Engineer: A phenylalanine sits on a helix in the middle of this site. The target is a DUF4258 domain-containing protein from unclassified candidate division KSB1, with this sequence: MAPVPEKILWLVSRGYIEFSGKGYKQLFAGPYDEDDVKNAILFGQVVKKERDETKVAKHKYTIIGPAQNGVSLYCCGKIRKKISGEEYFIITFHDDKS

The starting design is an 88-residue minibinder: DEEEKDEQLFELLIEHLKKMAKKFGKSFILRLVAALISGDDAVVEAVARGAPPAAAEYARRMWRKMKRTRRLRELRRKLKLRGLRELQ

Computed backbone of the complex, before any changes:
């Protein structure tokens, strides 16, 4: 368990967050919205850090933290660079049932 | 390409709404979509108040997501132009 990197916290707190197609399906179908995912990242912890296989010095982060109602969310994402700037890109998220 | 990404997201939304039409009834979902297009809290609440509890909860949750998710707010224009036709 490690703290969320400051850069990820900065991106998410500033609203530089985006979702994959799978992430949008989860937003449509589930009870949690973008604010819940943000809260989970801002108040969560990194439980896994993986190298992105195709890109040197790039990482995927598995973050577990609370939704606004306190339920633990699992959030997998990465920092993504675009022409417009950097964003935190959510690959998938769901409740973290243990 | 932002236009292609927006089109893909719109198709995901339509597919989701078709699933909800099977669950809550097509007439209800069409009324909800019309209310979402209006962008008016009172119109959405009127649709929710006229529905059974589970459908009402869905309507209120969907409206909250439409207001709070930037990309979904941007899709309202596409819903207005195409959404009711594609849900028929």
């Amino acid at each position: 368990m490690a703290p969320v990197p400051e850069k990820i916290l900065w991106l998410v707190s500033r609203g530089y967050i985006e979702f994959s197609g799978k992430g949008y399906k989860q937003l449509f179908a589930g009870p949690y919205d973008e604010d819940d995912v943000k809260n989970a990242i801002l108040f969560g912890q990194v439980v896994k850090k993986e190298r992105d296989e195709t890109k040197v010095a790039k990482h995927k982060y598995t973050i577990i933290g609370p939704a606004q109602n306190g339920v633990s969310l699992y959030c997998c994402g990465k920092i993504r660079k675009k022409i417009s700037g950097e964003e935190y890109f959510i690959i998938t998220f769901h409740d973290d049932k243990s | 390409d932002e236009e292609e990404k927006d089109e893909q997201l719109f198709e995901l939304l339509i597919e989701h709404l078709k699933k909800m039409a099977k669950k809550f009834g097509k007439s209800f979902i069409l009324r909800l979509v019309a209310a979402l297009i209006s962008g008016d809290d009172a119109v959405v609440e009127a649709v929710a108040r006229g529905a059974p509890p589970a459908a009402a909860e869905y309507a209120r949750r969907m409206w909250r997501k439409m207001k709070r998710t930037r990309r979904l707010r941007e899709l309202r224009r596409k819903l207005k132009l195409r959404g009711l036709r594609e849900l028929q």

How do they meet?

Analyst: Binder helices 1 and 4 flank that residue, the target's Phe28, and the loop after helix 4 reaches the target's Glu18. Every structure and shift in binding here is a computational prediction, not an observation.

Engineer: With the starting design as the reference, the first step puts alanine in place of Glu86, a helix 5 residue with no lasting target contact. What happens?

Analyst: Predicted binding is about the same, so the reference stays. Alanine makes no lasting contact either, probably because the position lies away from the interface.

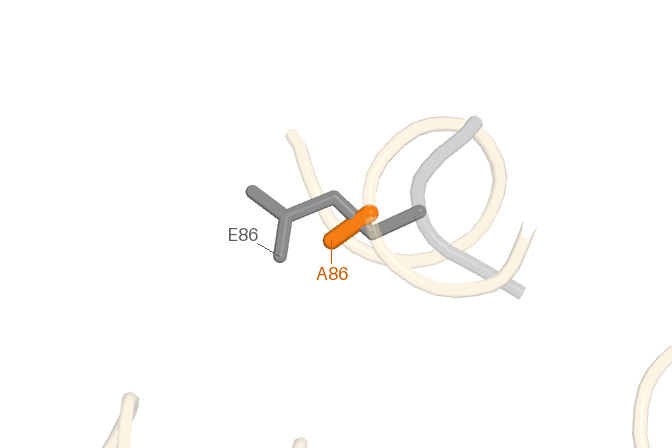
Alanine in place of Glu86, with the old side chain gray, the new one orange, and no target residue near enough to appear in blue. Dashes in these pictures mark polar contacts in a single prediction; some don't hold up in repeat predictions, and the text doesn't count them.

Engineer: On helix 1, Leu9 rests against the target's Tyr24 and Phe28, while Leu13 and His16 touch Phe28. What about methionine in place of Leu9, phenylalanine in place of Leu13 and tyrosine in place of His16?

Analyst: That design is predicted to bind more weakly. It has no reliable placement on the target. Larger side chains may crowd Phe28, but no single change can be blamed.

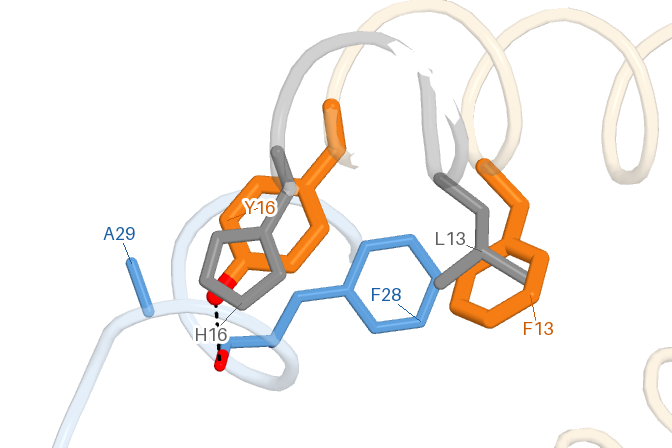
Tyrosine in place of His16 and phenylalanine in place of Leu13, near the target's Phe28 and Ala29.

Engineer: And just lysine in place of His16, where the histidine meets the target's Phe28?

Analyst: Predicted binding is weaker, and the arrangement of the complex is uncertain. A compact ring may suit that aromatic neighbour better than a flexible, charged chain.

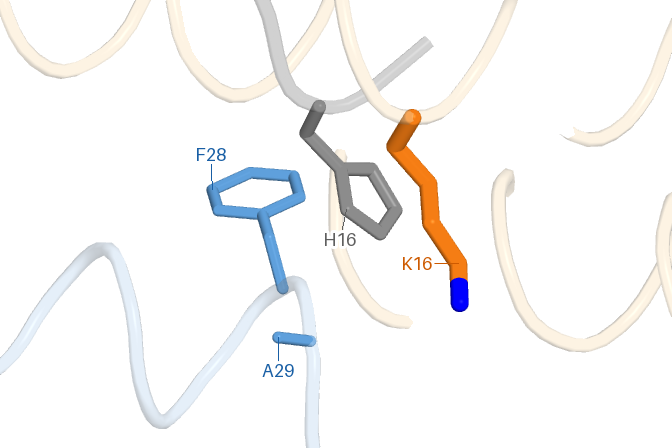
Lysine in place of His16, beside the target's Phe28 and Ala29.

Engineer: Helix 4 carries Met62, which has no persistent target contact. How does glutamine in place of Met62 fare?

Analyst: It is predicted to bind more weakly. No dependable complex emerges, so the contacts offer no explanation.

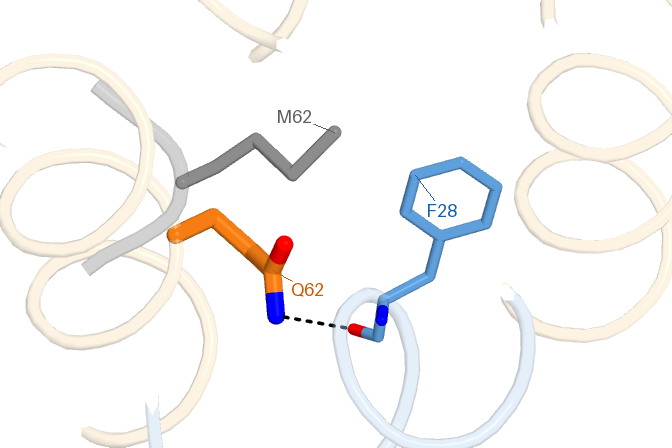
Glutamine in place of Met62, near the target's Phe28.

Engineer: Its neighbour Arg61 lies against the target's Pro31. What does valine in place of Arg61 do?

Analyst: Predicted binding is weaker, leaving the starting design as the reference. The binder's position is unresolved. Valine may be too short to reach the proline, and it is generally less comfortable in a helix.

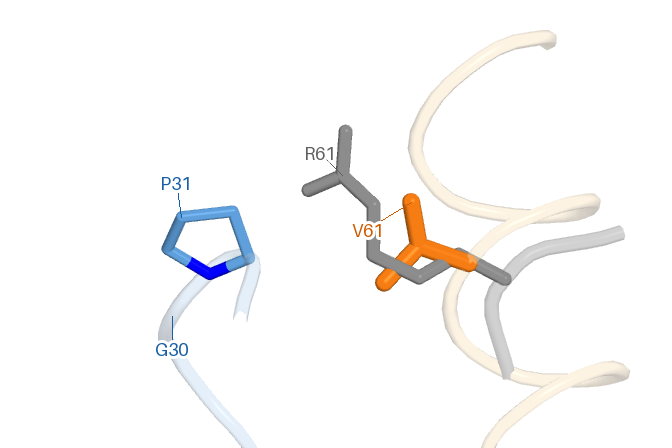
Valine in place of Arg61, with the target's Gly30 and Pro31.

Engineer: On helix 1, Leu12 touches the target's Gly21 and Lys25. What about isoleucine in place of Leu12?

Analyst: This design is predicted to bind more tightly and becomes the reference. Ile12 keeps those contacts and reaches the target's Phe28, as does the binder's Met62. Binder Lys5 gains a hydrogen bond to the backbone of target Phe19 and escapes the like charge of target Arg80, though binder Arg64 loses its salt bridge to Asp33. Moving the side chain's branch point probably improves the fit against the target helix.

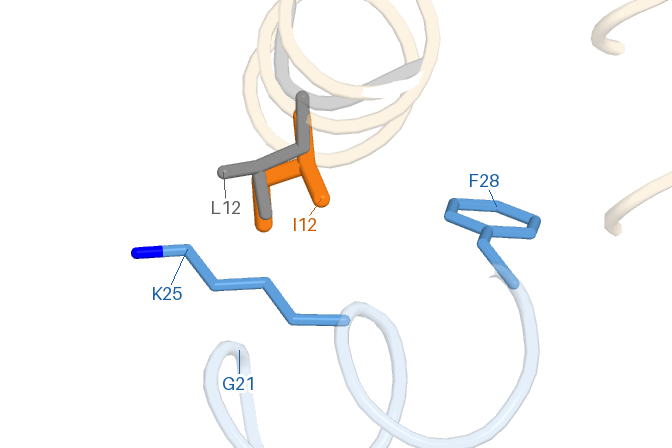
Isoleucine in place of Leu12, with the target's Gly21, Lys25 and Phe28.

Engineer: In the binder's loop, Thr69 only grazes the target's Glu34. What follows from leucine in place of Thr69?

Analyst: Predicted binding is much stronger, and this becomes the reference. Leu69 settles against the target's Phe28, whose backbone gains a hydrogen bond from binder Lys65 and loses one from binder His16. Binder Arg70 adds a hydrogen bond to the target's Ile17 backbone and salt bridging with Glu18. The likely benefit is that a hydrophobic side chain now helps shield the Phe28 ring from water.

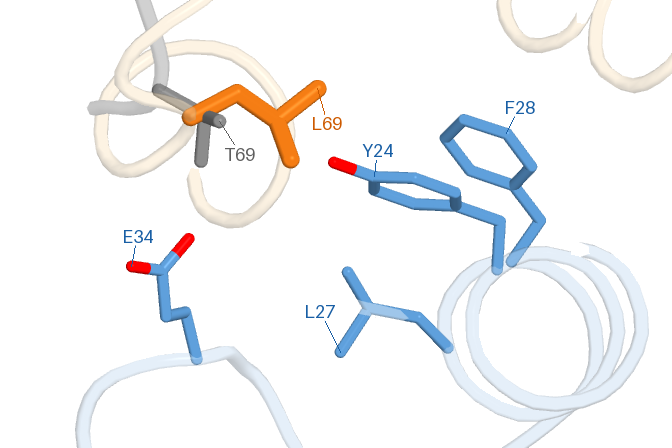
Leucine in place of Thr69, among the target's Tyr24, Leu27, Phe28 and Glu34.

Engineer: In this reference, Met62 touches the target's Phe28. What does glutamine in place of Met62 do here?

Analyst: The design is predicted to bind much more weakly, and it cannot be placed with confidence. In these surroundings, a polar amide may be a poor substitute for methionine's contact with the ring.

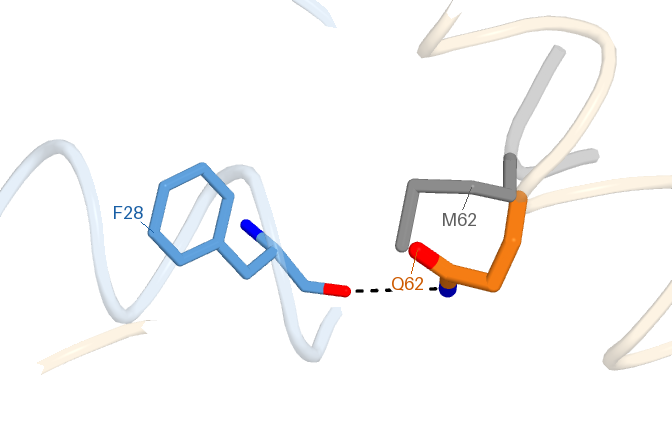
Glutamine in place of Met62, beside the target's Phe28.

Engineer: And phenylalanine in place of Leu36, on helix 2, where leucine has no regular contact with the target?

Analyst: Predicted binding is essentially unchanged, so the reference holds. The phenylalanine does not engage the target either, which probably explains why.

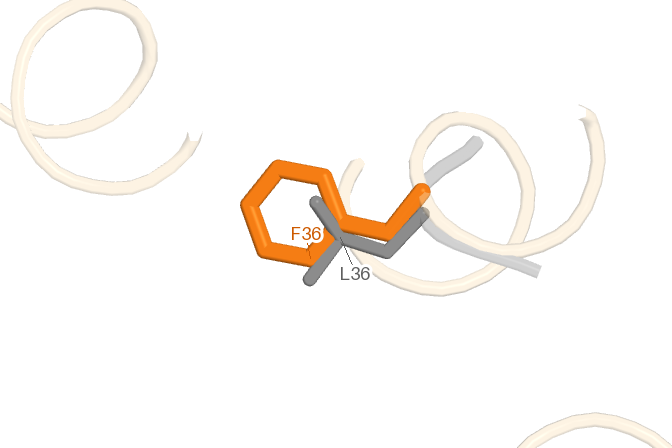
Phenylalanine in place of Leu36, with no target residue close enough to show.

Engineer: The next step combines phenylalanine in place of Leu36, glutamine in place of Met62 and serine in place of Arg68. Leu36 is off the interface, Met62 touches the target's Phe28, and Arg68, on helix 4, lies against the target's Asp33 and forms a salt bridge with Asp35. What is the result?

Analyst: The combination is predicted to bind more tightly, and all three changes enter the reference. Phe36 stays out of contact, while Gln62 hydrogen-bonds to the target's Phe28 backbone. Ser68 sits against the target's Asp33 and Glu34 and bonds to the latter's backbone. Binder His16 regains its backbone bond to Phe28, and binder Lys65 now leans on Phe28 and Tyr32.

Perhaps the small serine lets helix 4 settle where glutamine can reach the backbone, which would explain why glutamine fares badly alone. Serine is never tested by itself, though, so the credit belongs to the combination.

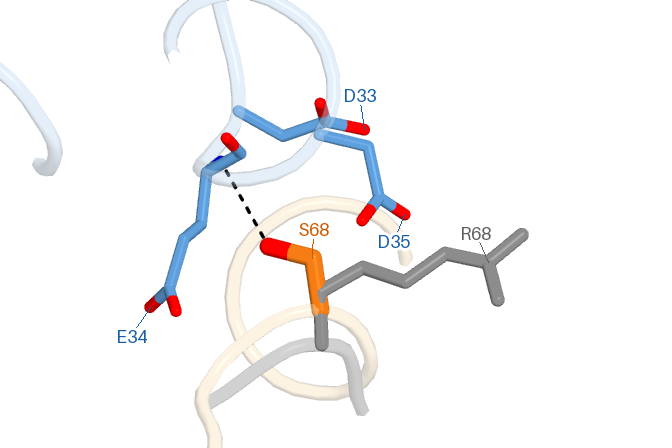
Serine in place of Arg68, with the target's Asp33, Glu34 and Asp35.

Engineer: Leu9 still contacts the target's Tyr24 and Phe28. What about serine in place of Leu9?

Analyst: Predicted binding is far weaker. Serine touches Tyr24 but no longer Phe28. Binder Gln62 and Arg64 lose their hydrogen bonds to the target backbone, and Lys65 stops resting against Phe28. A small polar group probably leaves the aromatic patch poorly covered.

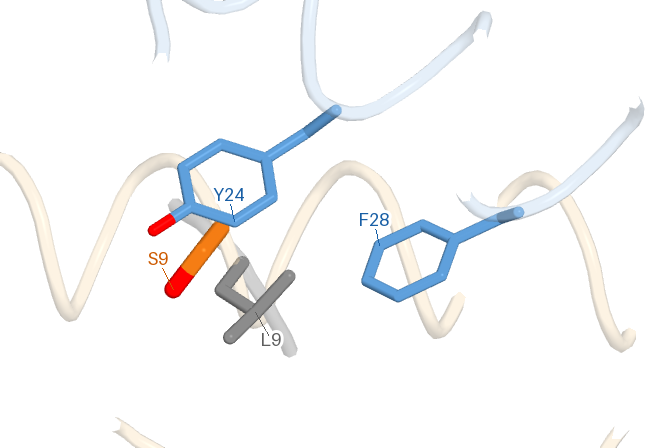
Serine in place of Leu9, facing the target's Tyr24 and Phe28.

Engineer: The binder's loop residue Arg71 forms a salt bridge with the target's Glu18 but also lies near its positive Lys82. How does methionine in place of Arg71 fare?

Analyst: It is predicted to bind much more weakly. Methionine loses the bridge and merely brushes the target's Tyr24. Binder Lys5 lets go of Glu18 and Phe19, and binder Arg64 loses its bond to the Pro31 backbone. Binder Arg70 finds the target's Gly15 backbone and Glu34, but these apparently cannot make up the loss.

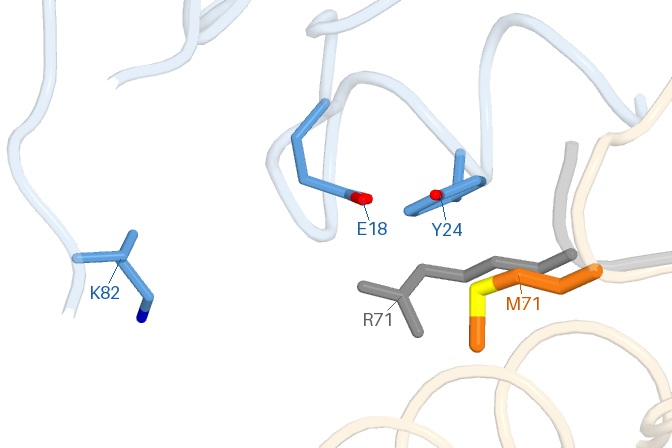
Methionine in place of Arg71, with the target's Glu18, Tyr24 and Lys82.

Engineer: What about glutamine in place of Arg71, exchanging that same partner of Glu18 for a neutral polar group?

Analyst: Again, predicted binding is much weaker. Glutamine hydrogen-bonds to the target's Tyr24, but binder Lys5 loses its bond to Phe19 and ends up near the target's positive Arg80 and Lys82. Binder Arg64 and Lys65 also lose contacts. Both replacements suggest that the charge pairing with Glu18 matters, and that polarity alone is insufficient.

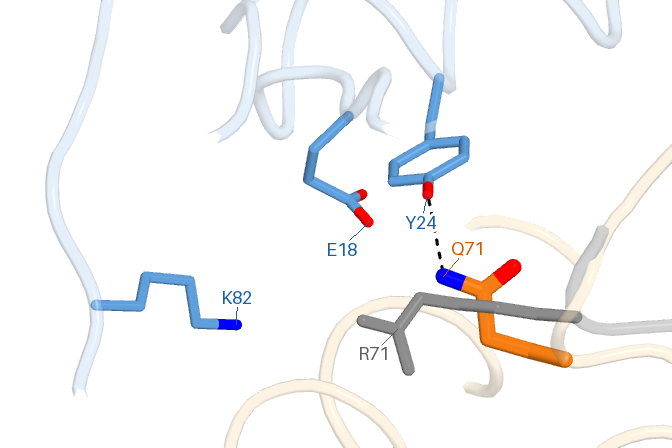
Glutamine in place of Arg71, with the target's Glu18, Tyr24 and Lys82.

Engineer: On helix 4, Arg64 bonds to the target's Pro31 backbone and, in this reference, pairs with Asp33. What does glutamate in place of Arg64 do?

Analyst: That design is predicted to bind more weakly. Glutamate makes only marginal contact with Asp33, and the target's Phe28 loses its hydrogen bond from Gln62 and its packing with Lys65. A negative charge is probably unwelcome beside this acidic stretch.

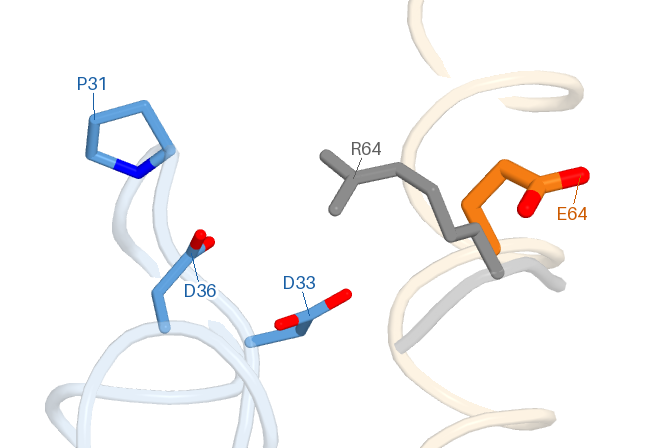
Glutamate in place of Arg64, near the target's Pro31, Asp33 and Asp36.

Engineer: Consider leucine in place of Glu2, glutamate in place of Lys65 and tyrosine in place of Leu69. Glu2, on helix 1, pairs with the target's Lys82. Lys65 bonds to the target backbone at Leu27, Phe28 and Gly30, and Leu69 touches Leu27 and Phe28. What happens?

Analyst: Predicted binding is far weaker, with no trustworthy bound arrangement. Leucine cannot form a salt bridge, glutamate cannot donate hydrogen bonds to backbone carbonyls, and tyrosine may be too bulky. Any of these could contribute.

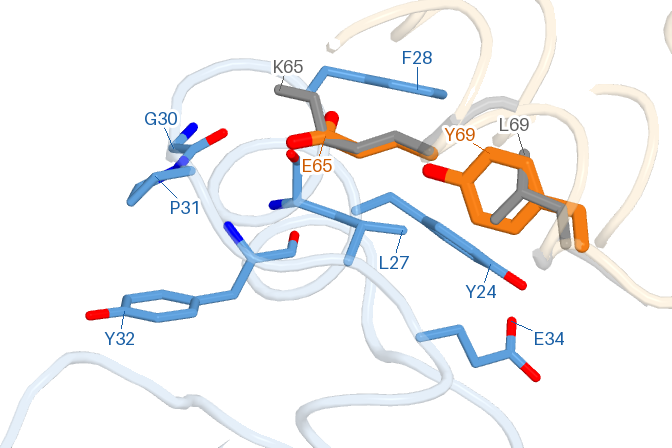
Glutamate in place of Lys65 and tyrosine in place of Leu69, laid onto the reference pose near the target's Leu27, Phe28 and Gly30.

Engineer: And alanine in place of Leu9, valine in place of Ile12 and leucine in place of Arg71? Leu9 and Ile12 cover the target's Tyr24 and Phe28, Ile12 also meets Gly21 and Lys25, and Arg71 pairs with Glu18.

Analyst: The design is predicted to bind much more weakly. On the target, Ala9 no longer reaches Phe28, Val12 misses Gly21, and Leu71 touches Tyr24 instead of pairing with Glu18. Binder Gln8 and His16 gain contacts, while Lys5, Arg61 and Gln62 lose some. Thinner packing and the missing charge are plausible causes, but this step cannot separate them.

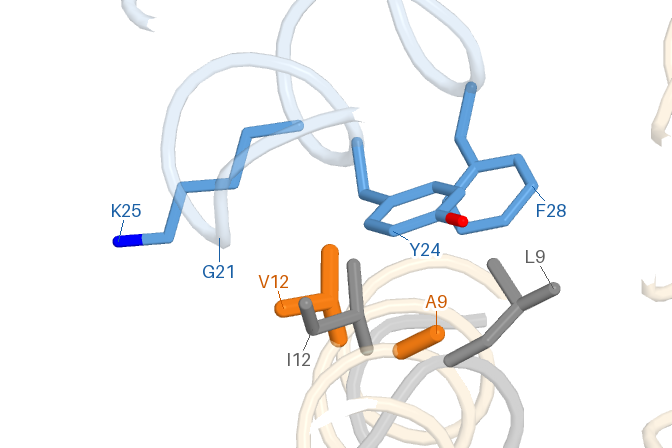
Valine in place of Ile12 and alanine in place of Leu9, with the target's Gly21, Tyr24, Lys25 and Phe28.

Engineer: Which design comes out best overall?

Analyst: The one carrying Ile12, Phe36, Gln62, Ser68 and Leu69. It has a confidently modelled interface and is predicted to bind much more tightly than the start: DEEEKDEQLFEILIEHLKKMAKKFGKSFILRLVAAFISGDDAVVEAVARGAPPAAAEYARRQWRKMKSLRRLRELRRKLKLRGLRELQ

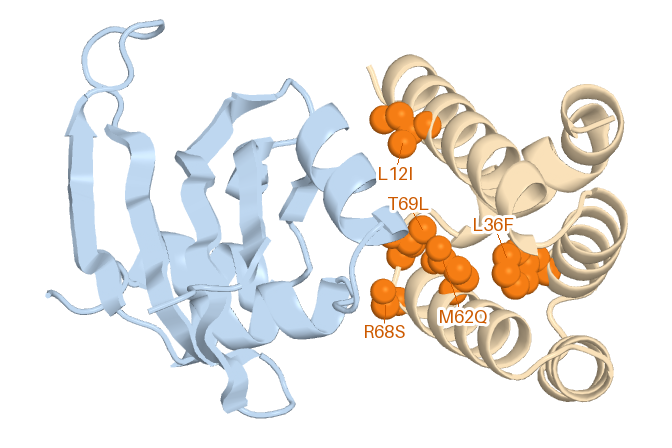
The final complex, with the target pale blue, the binder pale orange and side chains that differ from the start as orange spheres.

Engineer: So what does this target want from a binder?

Analyst: The predictions favor hydrophobic cover around its Phe28 and Tyr24, supplied by binder Leu9, Ile12 and Leu69, with Leu13 and His16 alongside. They favor hydrogen-bond donors facing the target backbone from Leu27 to Glu34: Lys65, along with Gln62 and Ser68, whose benefit appears only in a combination that includes Phe36. They also favor a long side chain at binder position 61 against the target's Pro31, and positive charges at 64 and 71 facing its Asp33 and Glu18.

They argue against shrinking binder Leu9, neutralizing Arg71, reversing the charge of Arg64, putting lysine at 16 or valine at 61, enlarging the helix 1 contact residues together, or introducing Gln62 alone.